Researcher: The target is an acylphosphatase from Verrucomicrobiota, or possibly one domain of it. The site is a helix and its neighbouring strand, and the binder is a 94-residue helical minibinder.

Target sequence: MKKRLRAIYSGRVQGVGFRATVARLARHFPLEGAIWNRRDGRVELVVEGEQSAIAGLLDAIRDTHLAPWIDSVDVLWEEPTNQLRGFSISWEEDLHSGC

Starting binder: SNELQSALLNEIFKVNKKFNKKFNKKPIKSEKEFKKFIAKLRKAYKKAREKVYEESGPKDKKAKDQLEDFHDLLLEERVEKYRKAYEERIKRLQ

Co-folded model of the target and the binder:
Amino acid sequence: MKKRLRAIYSGRVQGVGFRATVARLARHFPLEGAIWNRRDGRVELVVEGEQSAIAGLLDAIRDTHLAPWIDSVDVLWEEPTNQLRGFSISWEEDLHSGC
Amino acid sequence: SNELQSALLNEIFKVNKKFNKKFNKKPIKSEKEFKKFIAKLRKAYKKAREKVYEESGPKDKKAKDQLEDFHDLLLEERVEKYRKAYEERIKRLQ
């Protein structure tokens, strides 16, 4: 069953290659999603796929060389949109057609 | 709820960091050693969940069940990761 997760990473996560690192990791999972910088300095990730693949990506992010720079993550399960294609680094506006 | 799941995930990150150091520092070379390592990991994950309960406690059965489901999901993914790494090491030694 397809699930959707939104994760917001706090810490020194902008300007350090975090988005690129997550996008590269995501290629190893059967997931679709996007990641972008927020104006408040956090990084926002949305992914859709099987629950185990999503958990696998969340796990893998914390094994990277950037893990010490992550102060915390906030997660929210949402209804799948089925509108994500591949995995991209994006502007918030491109992925967030609603609120 | 989502706040409890976020708190759990952040605690689990601390556990994973500790166990990654253990896993990399002394190679596990037998199934007996691997089972002991995983047993300790399961205990640490349980302690992380208990800490979240103590700090913010689920308010109802639904929130408790959701947190336990998320805990189990994260644990199984981490166990599988360690199992794959262990199995690859054993194959290289053959």
């Amino acid at each position: 069953m397809k699930k959707r997760l939104r994760a917001i990473y706090s810490g020194r996560v902008q300007g350090v290659g975090f988005r690129a690192t997550v996008a590269r990791l995501a290629r190893h999972f059967p997931l679709e999603g996007a990641i972008w910088n927020r104006r408040d300095g956090r990084v926002e990730l949305v992914v859709e796929g099987e629950q185990s693949a999503i958990a696998g990506l969340l796990d893998a992010i914390r094994d990277t060389h950037l893990a010490p720079w992550i102060d915390s993550v906030d997660v929210l399960w949402e209804e799948p949109t089925n509108q994500l294609r591949g995995f991209s680094i994006s502007w918030e506006e491109d992925l967030h057609s609603g609120c | 709820s989502n706040e409890l799941q976020s708190a759990l995930l952040n605690e689990i990150f601390k556990v994973n960091k500790k166990f990654n150091k253990k896993f990399n520092k002394k190679p596990i070379k037998s199934e007996k050693e691997f089972k002991k390592f995983i047993a300790k990991l399961r205990k640490a994950y349980k302690k992380a969940r208990e800490k979240v309960y103590e700090e913010s406690g689920p308010k109802d059965k639904k929130a408790k069940d959701q947190l336990e489901d998320f805990h189990d999901l994260l644990l199984e993914e981490r166990v599988e990761k360690y199992r794959k790494a262990y199995e690859e090491r054993i194959k290289r030694l053959q």

How do they meet?

Modeller: The binder's first helix follows the target strand from Ser72 to Trp77. Its third helix lies against the target helix from Gln51 to Asp63. All structures here are computed, so every effect on binding is a prediction rather than a measurement.

Researcher: What does K81R do in the binder's third helix?

Modeller: It scores far above the start and becomes the running best. Lys81 already forms salt bridges with target Asp59 and Asp63. Arginine keeps them, adds a hydrogen bond to the Gly56 backbone and rests against Ala60. Its broad guanidinium group probably reaches more partners than lysine's amine can.

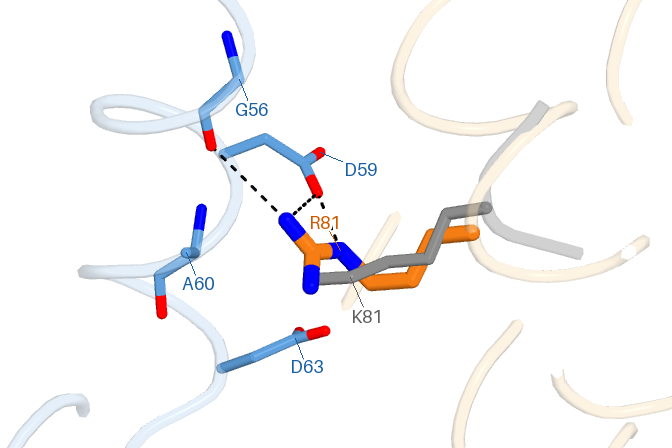
K81R beside target Gly56, Asp59, Ala60 and Asp63, with the old side chain gray, the new one orange and target residues blue. These views use one predicted model apiece and draw its polar contacts as dashes; the text goes by what most predictions agree on, which may be fewer bonds.

Researcher: What about N10Q/L73F/R81K?

Modeller: It is predicted to be very harmful, with no dependable placement on the target. The substitutions lengthen Asn10, which hydrogen-bonds to the target's Val73 backbone, enlarge Leu73 beside target Gln51, Ser52 and Ala55, and undo the arginine. Their effects can't be separated.

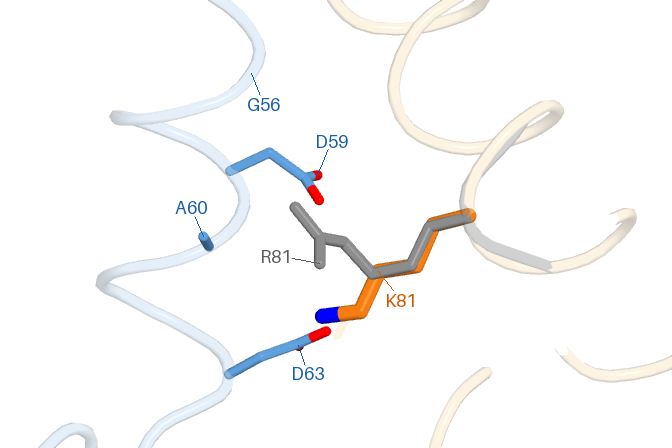
R81K, overlaid on the earlier pose, near target Gly56, Asp59, Ala60 and Asp63.

Researcher: And F13W, in the first helix?

Modeller: That scores below the running best. Both rings lie against target Arg62, and binder Asn10 even gains a hydrogen bond to that arginine. The contacts don't explain the drop.

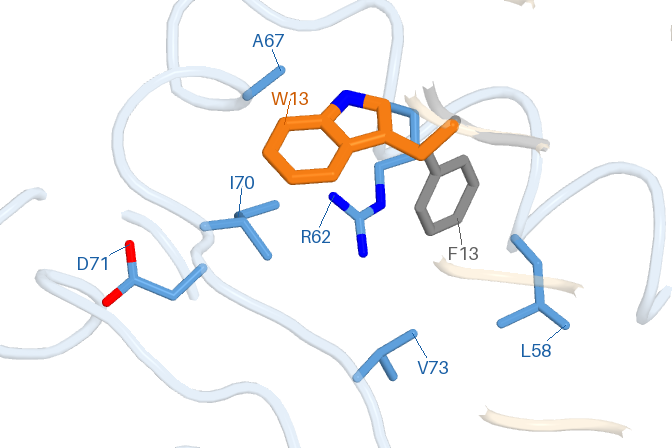
F13W among target Leu58, Arg62, Ala67 and Val73.

Researcher: How does N2D/F70G/E77D fare?

Modeller: It is predicted to be severely damaging, leaving the binder's position uncertain. Beforehand, Asn2 touches target Leu76, Phe70 meets Trp77, and Glu77 lies over Ala55 and Gly56. Trading a ring for glycine removes hydrophobic surface and may loosen the helix, though either aspartate could contribute.

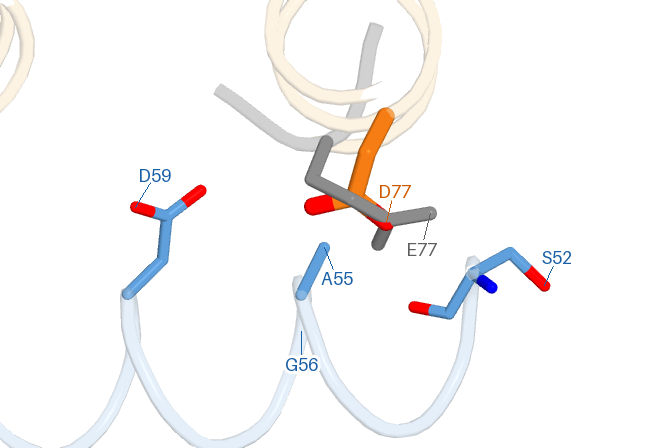
E77D near target Ser52, Ala55, Gly56 and Asp59.

Researcher: What happens with F13L/A44K/R81K?

Modeller: It scores far below the running best, and no reliable complex emerges. Ala44, in the second helix, has no lasting target contact. Giving up the Phe13 ring on target Arg62 and the extra reach of Arg81 are likelier causes, but neither is isolated here.

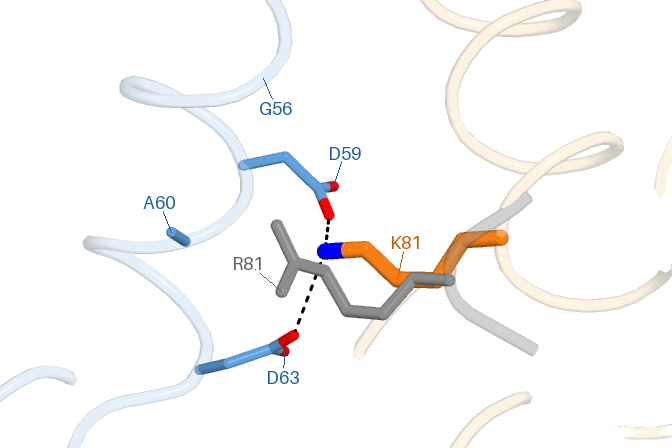
R81K beside target Gly56, Asp59, Ala60 and Asp63.

Researcher: What does N10S do alone?

Modeller: It is predicted to be highly harmful, and the docking becomes unreliable. Asn10 sits against target Ser72 and hydrogen-bonds to the Val73 backbone. Serine is polar too, but probably too short to reach the strand in the same way.

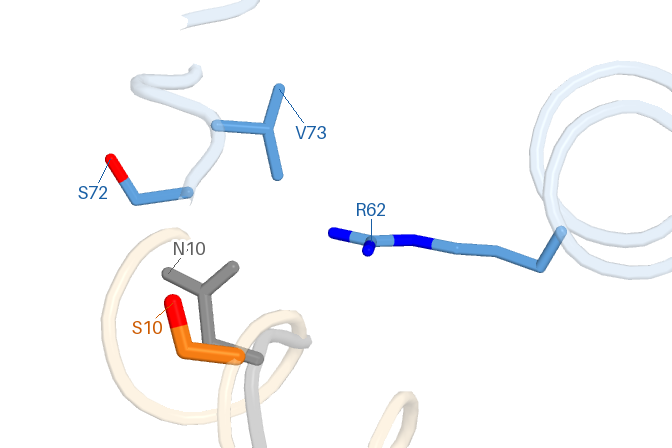
N10S near target Arg62, Ser72 and Val73.

Researcher: How about E77A/E80K?

Modeller: This step is predicted to be helpful, and both substitutions carry forward. Glu77 lies on target Ala55 and Gly56, whereas alanine touches Ala55 and Asp59. Position 80 has no regular contact either way, and binder Leu73 loses touch with Ser52 and Ala55. Less negative charge near the target's aspartates may explain the gain, which belongs to the pair.

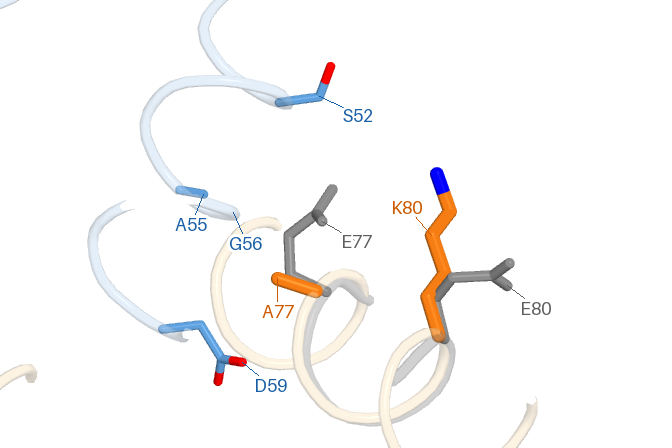
E77A/E80K with target Ser52, Ala55, Gly56 and Asp59.

Researcher: And N10E/L73Q?

Modeller: It scores below the new running best. Glu10 keeps asparagine's strand contacts and adds a salt bridge to target Arg62. Gln73 touches Ser52 as well as Gln51, while binder Gln5 and Leu74 gain contact with Trp77 and Ala55. Added contacts don't account for a decline; shielding more polar groups from water may carry a cost.

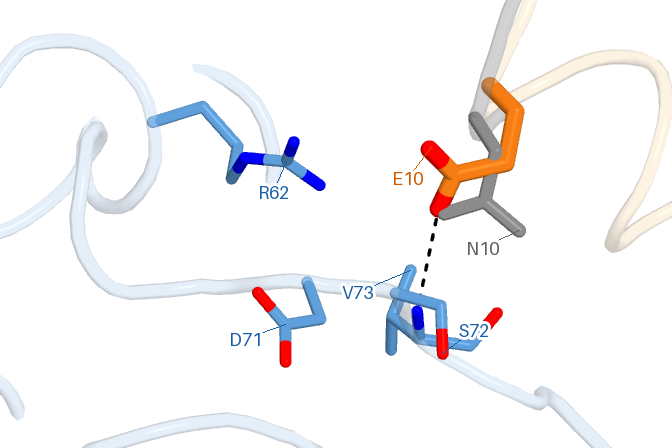
N10E beside target Arg62, Asp71, Ser72 and Val73.

Researcher: What about D69E?

Modeller: It is predicted to be harmless, scoring about level, and isn't kept. Asp69 has no consistent target contact, and the longer glutamate only grazes Gln51. The same charge at the interface's edge seems to change little.

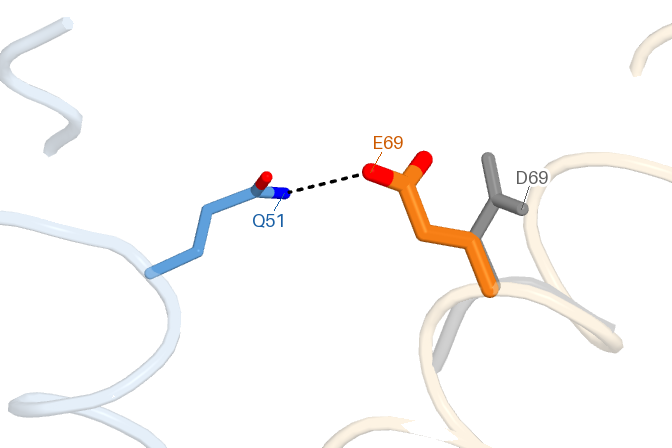
D69E near target Gln51.

Researcher: Where does N10L/R78N/R81E land?

Modeller: Far below the running best, without a trustworthy pose. Both arginines pair with target Asp59 and Asp63. The substitutions neutralize one and reverse the other, which would invite repulsion. Leucine also lacks Asn10's hydrogen-bonding side chain, so the blame may be shared.

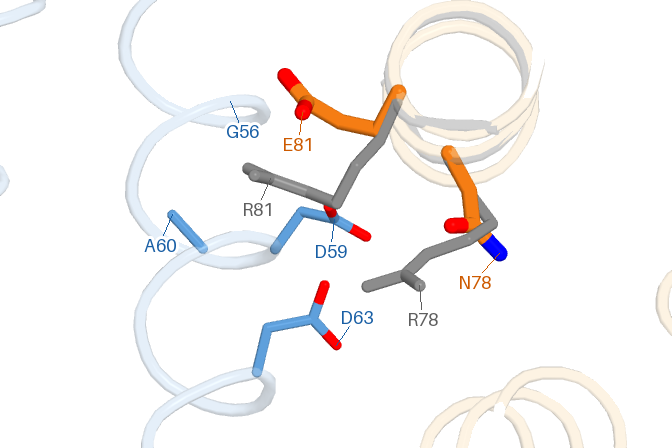
R81E and R78N, overlaid on the earlier pose, facing target Gly56, Asp59, Ala60 and Asp63.

Researcher: What comes of S6W/A77V?

Modeller: The pair is predicted to be very damaging, and the binder has no settled position. Ser6 hydrogen-bonds to the target's Val75 backbone, where tryptophan would probably crowd the strand. Valine puts a branched side chain, less suited to helices, by target Ala55 and Asp59. Either could matter.

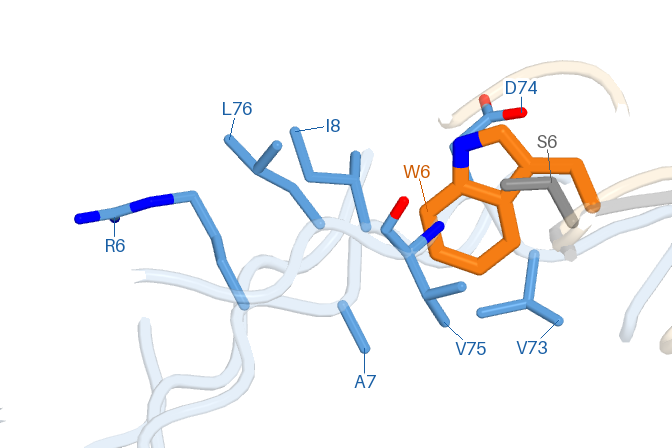
S6W, overlaid on the earlier pose, by target Val73, Asp74, Val75 and Leu76.

Researcher: And N20T/A63I/H71Q?

Modeller: That is predicted to be advantageous, and all three join the running best. Thr20 gives up asparagine's hydrogen bond to target Asp63, while binder positions 63 and 71 stay clear of the target. Elsewhere, Asn2 gains a hydrogen bond to the target's Trp77 backbone, and Gln5 and Leu9 settle against Val75. The first helix may seat better indirectly, but no single substitution can take credit.

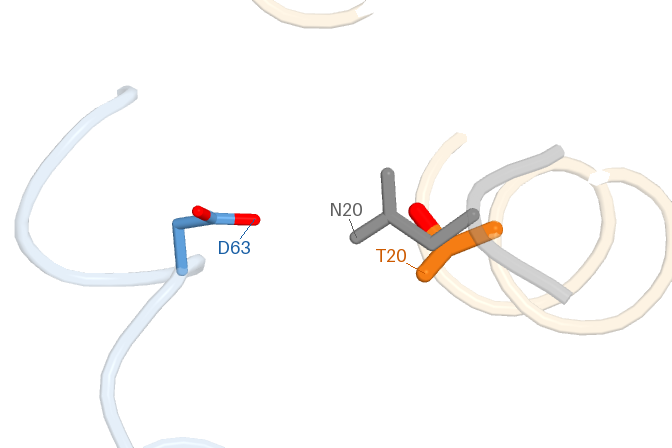
N20T near target Asp63.

Researcher: What does L74R do?

Modeller: It scores far below the running best, with no convincing arrangement of the partners. Leu74 rests on target Ala55, near Leu58 and Trp77. A long, charged side chain probably suits that hydrophobic patch poorly, despite the acidic residues farther along.

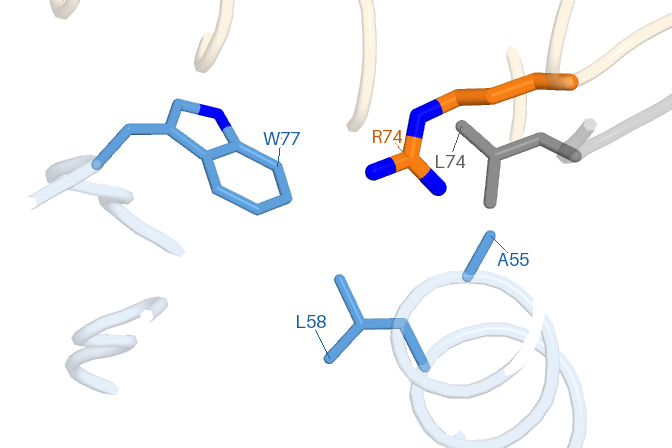
L74R beside target Ala55, Leu58 and Trp77.

Researcher: How does S6T/F13Y compare?

Modeller: It is predicted to be harmful. Thr6 keeps the bond to the target's Val75 backbone and also touches Asp74. Tyr13 stays on Arg62 but trades Leu58 for Val73. Meanwhile, binder Gln5, Leu9 and Phe70 lose contact with Val75, Leu58 and Ile54, respectively. These small additions may together disturb the hydrophobic packing.

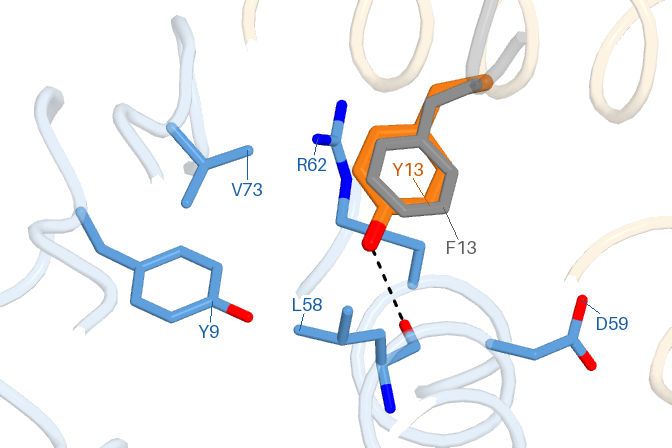
F13Y among target Tyr9, Leu58, Asp59, Arg62 and Val73.

Researcher: And S6E by itself?

Modeller: Heavy damage is predicted, and the pose is no longer dependable. Glutamate can't replace serine's hydroxyl as a hydrogen-bond donor at the target's Val75 backbone, and it brings negative charge near Asp74. Both length and charge may count against it.

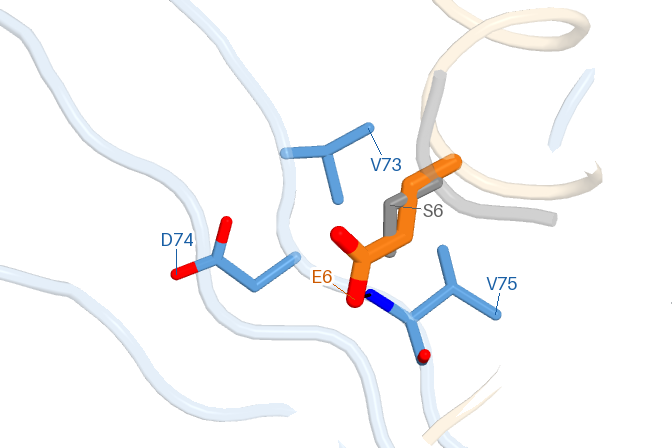
S6E beside target Val73, Asp74 and Val75.

Researcher: What about L9N/N10S?

Modeller: It scores far below the running best and yields no reliable placement. Leu9 nestles among target Leu58, Val73 and Val75, a greasy setting unlikely to suit asparagine. However, N10S is very harmful alone in an earlier design, so this step can't establish the cost of L9N.

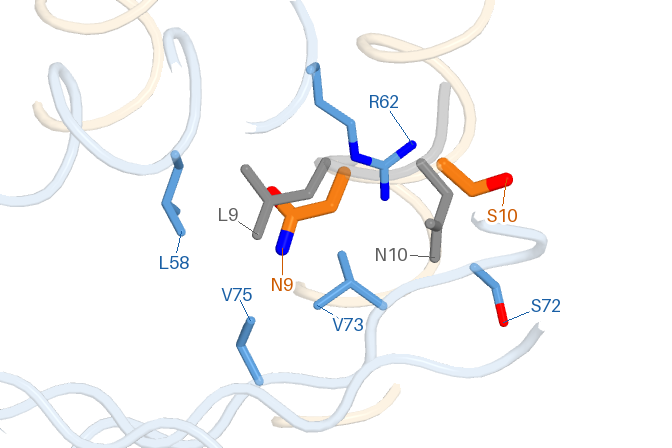
L9N/N10S, overlaid on the earlier pose, near target Leu58, Arg62, Ser72, Val73 and Val75.

Researcher: How does N10M/F13L/N16E turn out?

Modeller: It is predicted to be strongly harmful. Met10 touches target Asp71 and Ser72 but loses the Val73 backbone bond, and Leu13 keeps Arg62 but loses Leu58. Asn16 only brushes Asp59; glutamate pairs with Arg62 but brings a like charge close to Asp59. Binder Leu9 shifts from Leu58 toward Arg62, Asn2 loses its Trp77 bond, and Gln5 leaves Val75. Fresh contacts from Leu73 and Ala77 to target Ala55 apparently don't compensate.

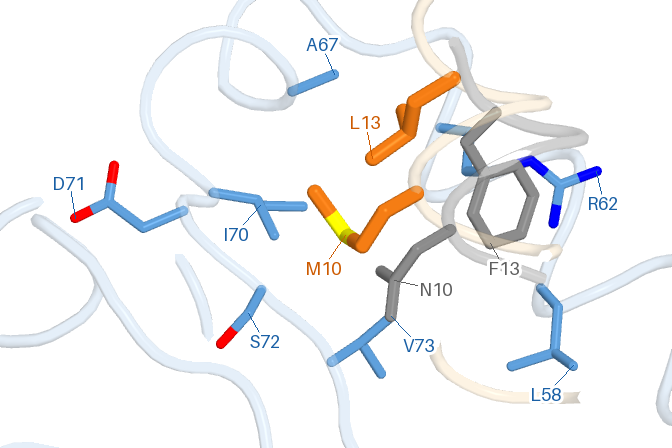
N10M and F13L among target Leu58, Arg62, Asp71, Ser72 and Val73.

Researcher: And A77Q?

Modeller: It is predicted to be tolerated, scoring about the same, so alanine stays. Ala77 touches target Asp59, and glutamine also reaches Ala55 and Gly56, while binder Leu9 loses Leu58. There seems to be room here for a longer neutral side chain.

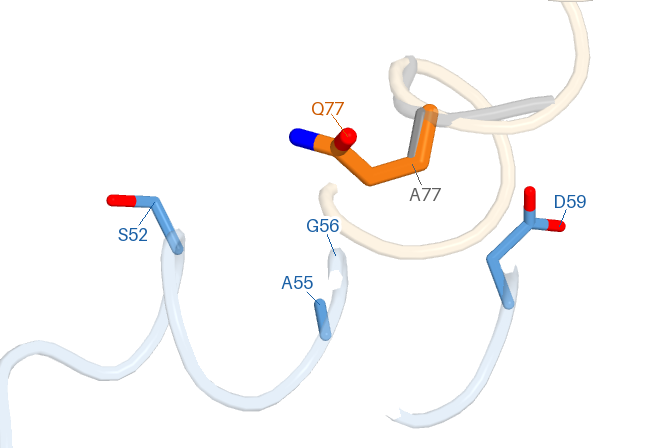
A77Q near target Ser52, Ala55, Gly56 and Asp59.

Researcher: Which design is best overall?

Modeller: The one carrying N20T/A63I/H71Q/E77A/E80K/K81R. It scores far above the start, and its interface is predicted with confidence.

Final binder: SNELQSALLNEIFKVNKKFTKKFNKKPIKSEKEFKKFIAKLRKAYKKAREKVYEESGPKDKKIKDQLEDFQDLLLEARVKRYRKAYEERIKRLQ

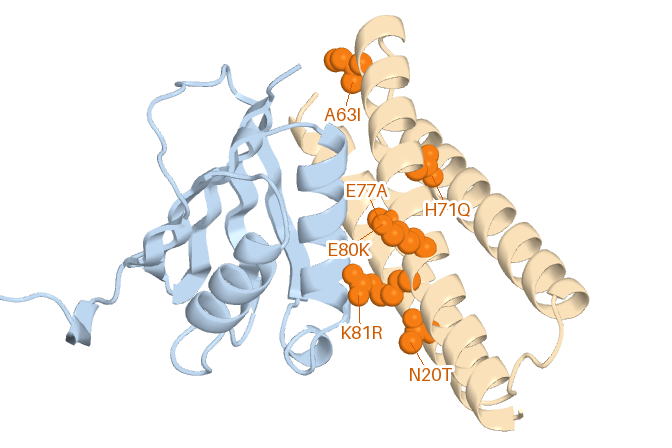
The whole final complex, with the target pale blue, the binder pale orange and side chains that differ from the start as orange spheres.

Researcher: What does this target want from a binder?

Modeller: The predictions favor positive charge facing target Asp59 and Asp63, supplied by binder Arg78 and Arg81, with arginine preferred to lysine at 81. Nearby, neutral alanine or glutamine suits position 77.

Along the strand, they favor compact hydrogen-bonding side chains: binder Ser6 at the Val75 backbone and Asn10 at the Val73 backbone, supported by Asn2 at Trp77.

Between these regions, they favor hydrophobic packing. Binder Leu9 covers target Leu58, Val73 and Val75, Phe13 meets Leu58 and Arg62, and Leu74 rests on Ala55. Phe70 spans Ile54, Ala55, Leu58 and Trp77, with Leu73 alongside at Gln51 and Ser52.

The clearest things to avoid are glutamate at binder position 6, serine at 10, tryptophan at 13 and arginine at 74. The case against removing the arginines or replacing Leu9 and Phe70 rests on combined substitutions, so it is less certain.